# Reshaping a nanobody interface with MazF

The starting design is a 118-residue nanobody modelled against MazF, an mRNA-cleaving toxin from the Rhizobium/Agrobacterium group. Every structure and every effect on binding described here is a computed prediction, not a measurement.

Target: MKRGDVVTVILSSDLGKPRPAVVVQTDSMTESQLRTLLVCPITSFSSGPSIFRVPVEPTSTNGLKLQSEVMVDKISPASRQRIGDVIGTFDDVTMRRVERSMALALGFAG

Starting nanobody: QVQLQESGGGLVQAGGSLRLSCAASGYTSSNPPMGWYRQAPGKEREFVAAIYSESDTNYADSVKGRFTISRDNAKNTVYLQMNSLKPEDTAVYYCAARISTRGNDLYWGQGTQVTVSS

Co-folded model of the target and the binder:
């Protein structure tokens, strides 16, 4: 599991249906003893244009089935046991868009 | 294939305690997310508790502080310690596991009856 992987994750408080999310942390954090990974959820429900949402098309390589948005505004820790399968990976172009959106959300792109 | 077998249900007086067990088998992933749901007559099945790891557990508000979920990985068994039981806790309790054979499958036990008398 590496940065840019699209995974299934349970982010609800119950055993709800796993939803797609992208791993956004650096790989050295993933290889560490930390018990959680930082992920951004992916939704097929658009709330309208936002610089904190990254639209993505489904592809065979990213594992998504519907037109979707990466929800950068909902970056969250998820315990490793909440993460199920790796269903795909984002290409470099998509990940640069996600990274730009995260930098804006965190105030780094001043 | 995947089998979840609950035990420990029964009749108990209000204020009493029960410990439910769920033995799990038939899968290869280690320590899948597991939990408990319950269903009272005429009501929808509702969430009770979930365990993802020893440091990642969640509870429904109605049982928080009274129920404790735990796991014995060596026995592939999840427990629900139910204290300070109330008549409104009366239900069939179902064990559930999120097994990643297809990423979306939620597996259920057959249920165990818990009856709390006033």
């Amino acid at each position: 599991m590496k940065r840019g992987d699209v995974v299934t994750v349970i982010l609800s408080s119950d055993l709800g249906k796993p939803r797609p999310a992208v791993v956004v942390q650096t790989d050295s954090m993933t290889e560490s003893q930390l018990r959680t990974l930082l992920v951004c959820p992916i939704t097929s429900f658009s709330s309208g244009p936002s610089i904190f949402r990254v639209p993505v098309e489904p592809t065979s390589t990213n594992g998504l089935k519907l037109q979707s948005e990466v929800m950068v505004d909902k970056i969250s820790p998820a315990s490793r046991q909440r993460i199920g399968d790796v269903i795909g990976t984002f290409d470099d172009v998509t990940m640069r868009r996600v990274e730009r959106s995260m930098a804006l959300a965190l105030g780094f792109a001043g | 294939q995947v089998q979840l077998q609950e035990s420990g249900g029964g009749l108990v007086q209000a204020g009493g305690s029960l410990r439910l067990s769920c033995a799990a088998s038939g899968y290869t992933s280690s320590n899948p997310p597991m939990g408990w749901y319950r269903q009272a007559p005429g009501k929808e099945r509702e969430f009770v508790a979930a365990i993802y790891s020893e440091s990642d557990t969640n509870y429904a508000d109605s049982v928080k502080g009274r129920f404790t979920i735990s796991r014995d990985n060596a026995k592939n068994t999840v427990y629900l310690q139910m204290n300070s039981l109330k008549p409104e806790d009366t239900a069939v309790y179902y064990c559930a596991a999120r097994i990643s054979t297809r990423g979306n499958d939620l597996y259920w036990g057959q249920g165990t009856q818990v009856t709390v008398s006033s």

Numbering runs sequentially along each chain rather than following an antibody scheme. The nanobody sits against the MazF loop from I10 to P18. Its framework residues Y37 and F47, with A50, Y52 and N58 of CDR2, line the target's S13, D14 and L15. CDR3 contributes R98 and L106, and P33 of CDR1 rests on the target's I10. To one side, the binder's D56 reaches the target's S79 and R82. Each candidate is built from the working design, the best so far, and compared with it.

## 1. N58R

The binder's N58, in CDR2, lies against the target's S13. With arginine here, predicted binding is sharply reduced, and the complex cannot be placed reliably. A long cation may suit this spot poorly, with the target's R82 nearby, but there are no dependable contacts to check that against.

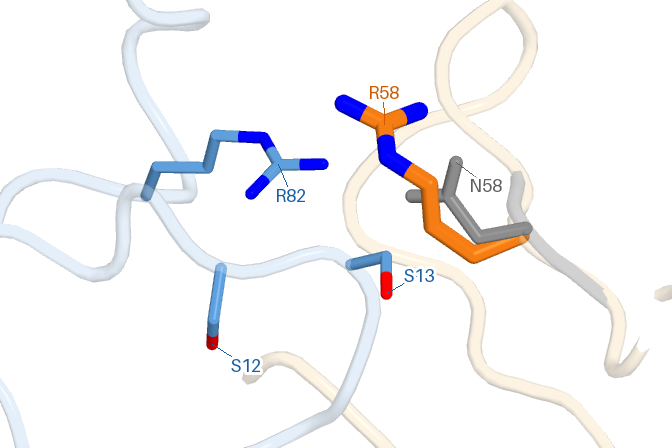
N58R overlaid on the working design's pose near S12, S13 and R82, with the old side chain gray, the new one orange and target residues blue. Each close-up shows one of several predicted models, with close polar atoms joined by dashes; the text follows the consensus of the predictions, so the two can differ.

## 2. R98Y

R98, in CDR3, touches the target's I10 and P18 and hydrogen-bonds to the backbone of L15 and G16. Tyrosine brings a large predicted loss and leaves the binding geometry uncertain. Arginine can offer several hydrogen bonds to backbone carbonyls from the end of a flexible chain, which a rigid phenol probably cannot reproduce.

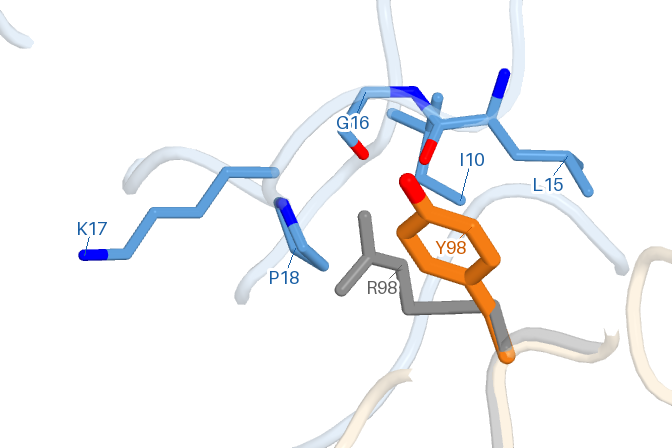
R98Y superimposed on the working design's pose beside the target's I10 and L15 through P18.

## 3. L106Y

L106, also in CDR3, meets the target's L15, leucine against leucine. The tyrosine candidate is far inferior by the score, and no trustworthy pose emerges. The compact aliphatic side chain may simply be a better partner for L15 than a broad ring with a polar tip.

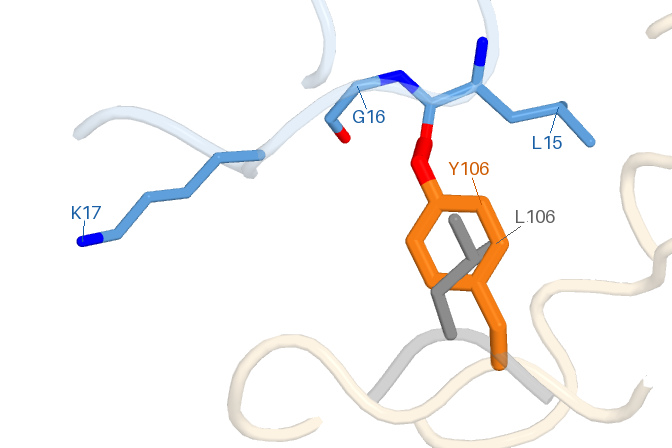
L106Y with the target's L15, G16 and K17.

## 4. L106D

The same leucine, still against the target's L15, now becomes aspartate. This swap is expected to hurt badly, again with no well-defined complex. A carboxylate is costly to strip of water and gives L15 little to pack against. Both results suggest that the position prefers a plain hydrocarbon.

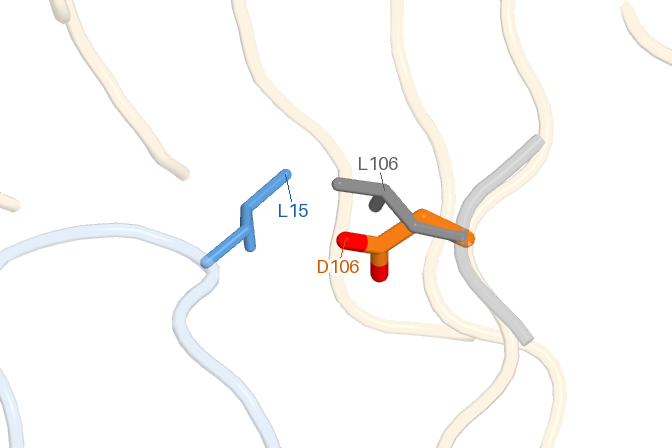
L106D laid over the working design's pose next to the target's L15.

## 5. Y52R

Y52, in CDR2, spans the target's I10, L15 and R82 and hydrogen-bonds to the D14 backbone. With arginine, the nanobody is much less likely to bind, by the model, and its placement is unresolved. The likely trouble is that the swap removes a ring from between two hydrophobic side chains while bringing a positive charge toward R82.

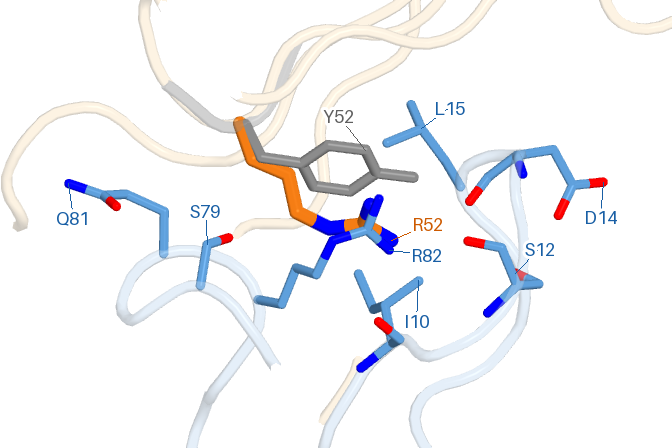
Y52R overlaid on the working design's pose among target residues including I10, D14, L15 and R82.

## 6. D56F

D56, in CDR2, rests on the target's S79, hydrogen-bonds to it and forms a salt bridge with R82. Phenylalanine causes a steep predicted loss, with no credible docked arrangement. It can make neither polar bond, which probably explains the result. The working design is still the starting one.

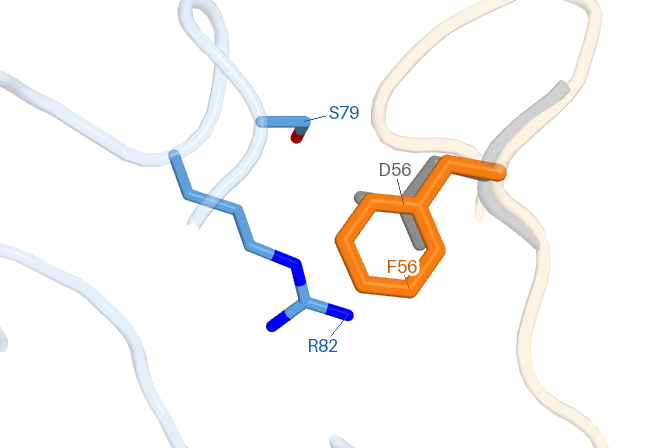
D56F superimposed on the working design's pose by the target's S79 and R82.

## 7. P33V

P33, in CDR1, sits on the target's I10. With valine, predicted binding is reduced. V33 touches both I10 and L15, while the binder's Y52 loses I10 and gains a hydrogen bond to the target's S13 backbone. The extra hydrophobic contact may come at the expense of Y52's seating, or of the backbone restraint that proline supplies.

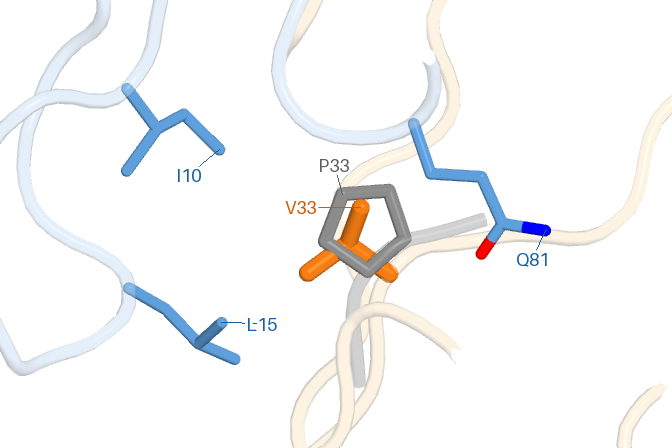
P33V with the target's I10, L15 and Q81.

## 8. S53D

S53, in CDR2, only grazes the target's Q81. Aspartate is expected to help, and this candidate becomes the working design.

D53 lies loosely near the target's R35, S79 and Q81, and the binder's Y37 stops packing against L15. Those contacts do not account for the gain. A plausible reason is longer-range attraction between the new acid and a surface carrying R35 and R82.

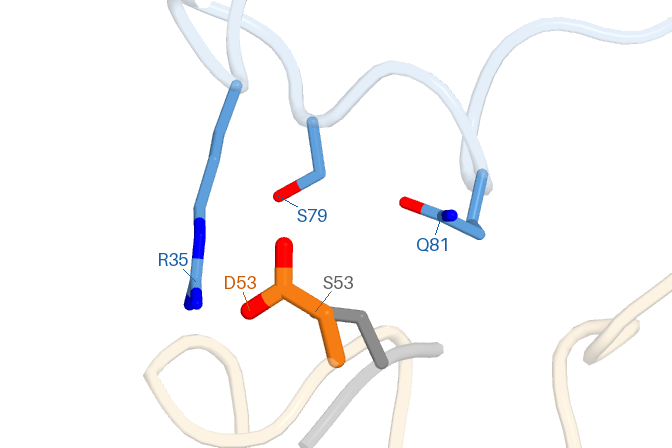
S53D with the target's R35, S79 and Q81.

## 9. N104W

N104, in CDR3, contacts just the target's P18. The tryptophan candidate is superior by the score, so W104 is carried forward alongside D53.

The indole keeps P18 and extends across I10, R82, I83 and G84. Nearby, the binder's A50 picks up D14, Y52 picks up Q81 and R98 picks up L15, while P33 lets go of I10 and R98 of P18. The gain probably comes from covering a broad, partly hydrophobic patch that asparagine is too small to span.

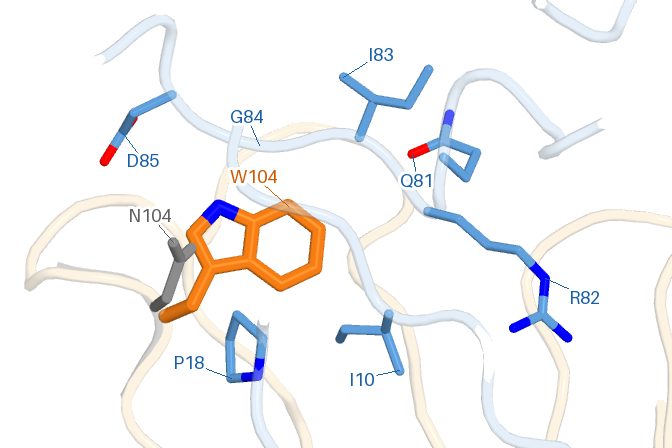
N104W with the target's I10, P18 and Q81 through D85.

## 10. Y52F, S55D, T57I and S100R

In CDR2, Y52 touches the target's I10, L15, Q81 and R82 and bonds to the D14 backbone, S55 brushes R35, and T57 has no consistent partner. In CDR3, S100 skims the target's D85. With the four swaps, predicted binding is improved, and all enter the working design.

F52 holds I10, L15 and R82 without the hydrogen bond or the Q81 contact, so the hydroxyl appears dispensable here. D55 still only brushes R35, and I57 stays off the target. R100 hydrogen-bonds to the I83 backbone and lies on G84. The binder's D53 now forms a salt bridge with R35, while A50 loses D14. The new polar bonds could explain the gain, but no single swap can be credited.

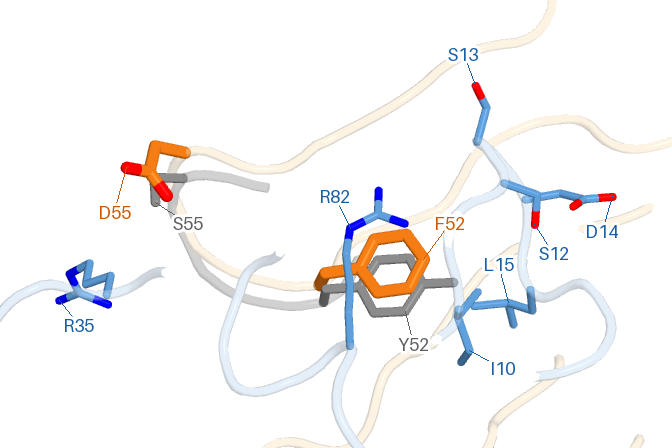
Y52F and S55D with target residues including I10, D14, L15, R35 and R82.

## 11. N31D, F52Y, D53P and R100H

N31, in CDR1, is at the fringe of the target's Q81. F52 covers I10, L15 and R82, D53 pairs with R35, and R100 engages the I83 backbone and G84. Changing all four produces a large predicted loss.

D31 has no lasting contact, and Y52 keeps the same three partners. P53 rests on Q81 instead of R35, and H100 moves to D85, hydrogen-bonding to it. The binder's E54 also loses its packing on R35, and D56 loses its hold on S79. A disturbed acidic edge in CDR2 is a reasonable suspect, though the swaps cannot be separated.

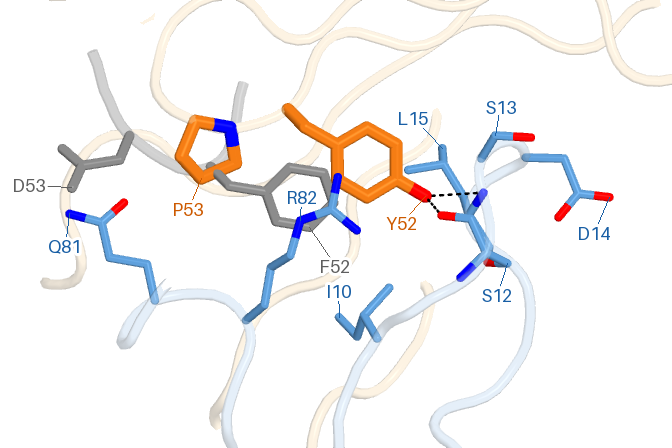
F52Y and D53P with target residues including I10, L15, Q81 and R82.

## 12. D53E, D55V, R98K and L106Y

D53 bridges to the target's R35, which D55 touches only lightly. R98 lies on I10 and L15 and bonds to the L15 and G16 backbone, while L106 contacts L15. This combination is much less likely to bind, by the model.

E53 keeps its charge but turns to S79 and Q81, and the binder's E54 loses its own salt bridge with R35. V55 remains peripheral. K98 retains its packing and the G16 bond but drops the L15 bond. Y106 does reach L15 here, although Y37 no longer packs on it, and W104 gains a hydrogen bond to the target's T8. Conserving charge may not be enough when reach and bonding geometry change, but L106Y was already costly alone, so the blame stays unassigned.

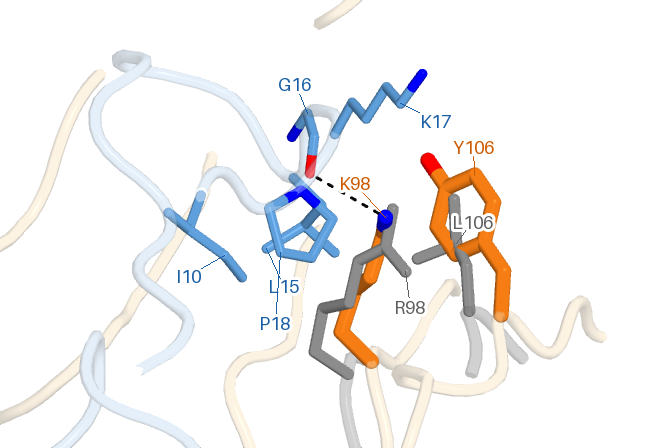
R98K and L106Y with the target's I10 and L15 through P18.

## 13. P33S

P33 now makes only glancing contact with the target's I10, L15 and Q81. Serine is expected to hurt, even though it adds a hydrogen bond to the Q81 backbone. Since valine also gains a contact and still falls behind, proline's value may lie in shaping CDR1.

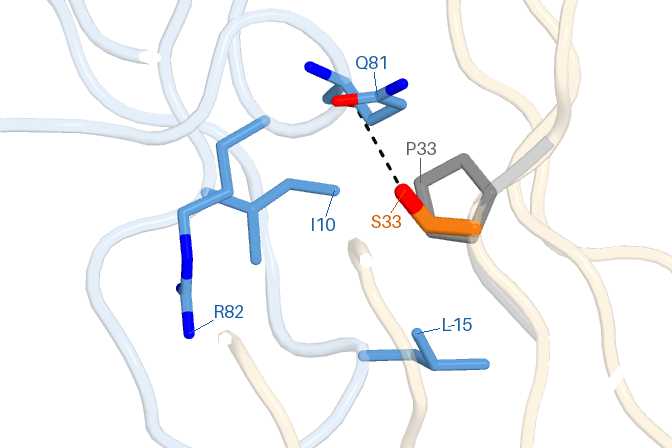
P33S with the target's I10, L15, Q81 and R82.

## 14. G35E

G35, at the end of CDR1, is just within reach of the target's L15. With glutamate, predicted binding is greatly reduced.

The nanobody shifts, leaving E35 loosely near I10 and G16. Its Y37 loses both packing and backbone bonding to L15, F47 slides from D14 to L15 and G16, and N58 gains a hydrogen bond to S12. Glycine probably leaves room for L15 that a long, charged side chain takes away.

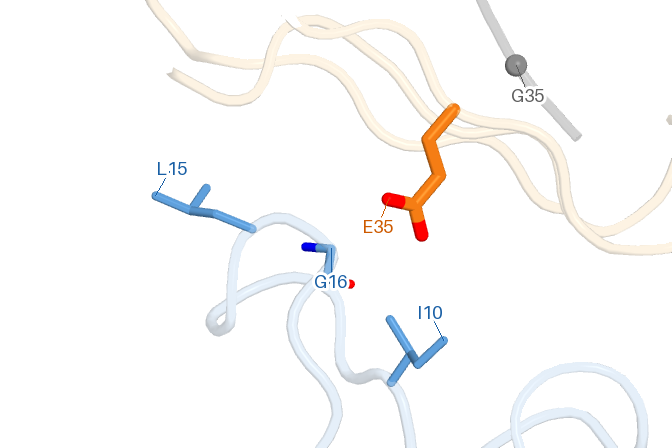
G35E with the target's I10, L15 and G16.

## 15. N58L

N58 now both touches the target's S13 and hydrogen-bonds to its backbone. The leucine candidate is inferior by the score. L58 packs against S13 and D14 but cannot make that bond. Taken with the arginine result, this suggests a site suited to a short, neutral polar group.

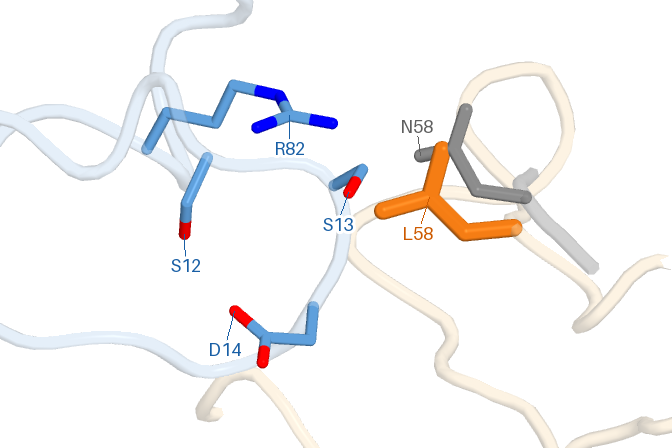
N58L with the target's S12, S13, D14 and R82.

## 16. F52S

F52 lies across the target's I10, L15 and R82. Serine gives a severe predicted loss, and the model settles on no convincing pose. Tyrosine and phenylalanine both support the complex while arginine and serine do not, so the aromatic ring is probably what matters.

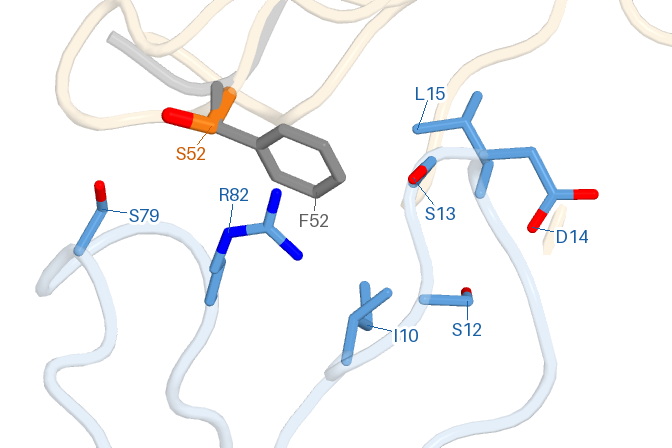
F52S laid over the working design's pose among target residues including I10, L15 and R82.

## The resulting design

The best design overall is candidate 10, carrying Y52F, S53D, S55D, T57I, S100R and N104W. Its predicted binding is greatly improved over the start, and its interface is modelled with confidence.

Final nanobody: QVQLQESGGGLVQAGGSLRLSCAASGYTSSNPPMGWYRQAPGKEREFVAAIFDEDDINYADSVKGRFTISRDNAKNTVYLQMNSLKPEDTAVYYCAARIRTRGWDLYWGQGTQVTVSS

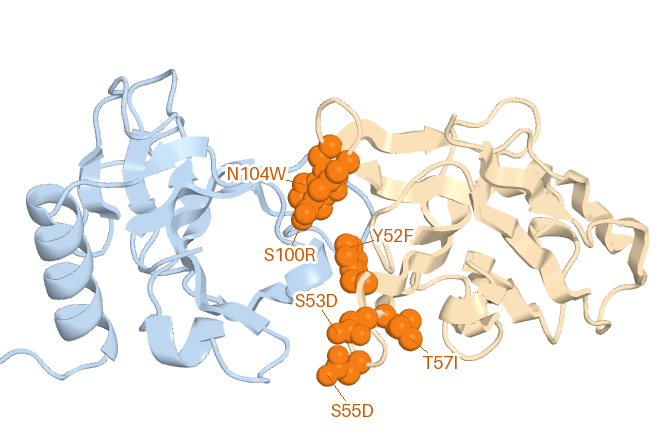
The whole final complex, with the target pale blue, the nanobody pale orange and side chains that differ from the start as orange spheres.

## What MazF wants from a binder

The predictions favor enclosing the target's L15 with the binder's Y37, A50, F52, R98 and L106, with glycine at 35 leaving space. They call for an aromatic ring at 52, leucine at 106 and proline at 33. Tryptophan at 104 covers the adjoining patch of T8, I10, P18 and R82 through G84.

Around that core, the modelled interface relies on bonds to the target's backbone: Y37 to L15, N58 to S13, R98 to L15 and G16, and R100 to I83. The target's arginines are met by acids in CDR2, with D53 and E54 at R35 and D56 at R82. The individual value of F52 over tyrosine, D55, I57 and R100 remains untested.

The predictions disfavor putting charge at 35, 52 or 106, shrinking the ring at 52, and trading the polar groups at 56, 58 or 98 for hydrophobic bulk. An added contact seems to offer little when it costs a well-placed hydrogen bond or disturbs the seating of the L15 loop.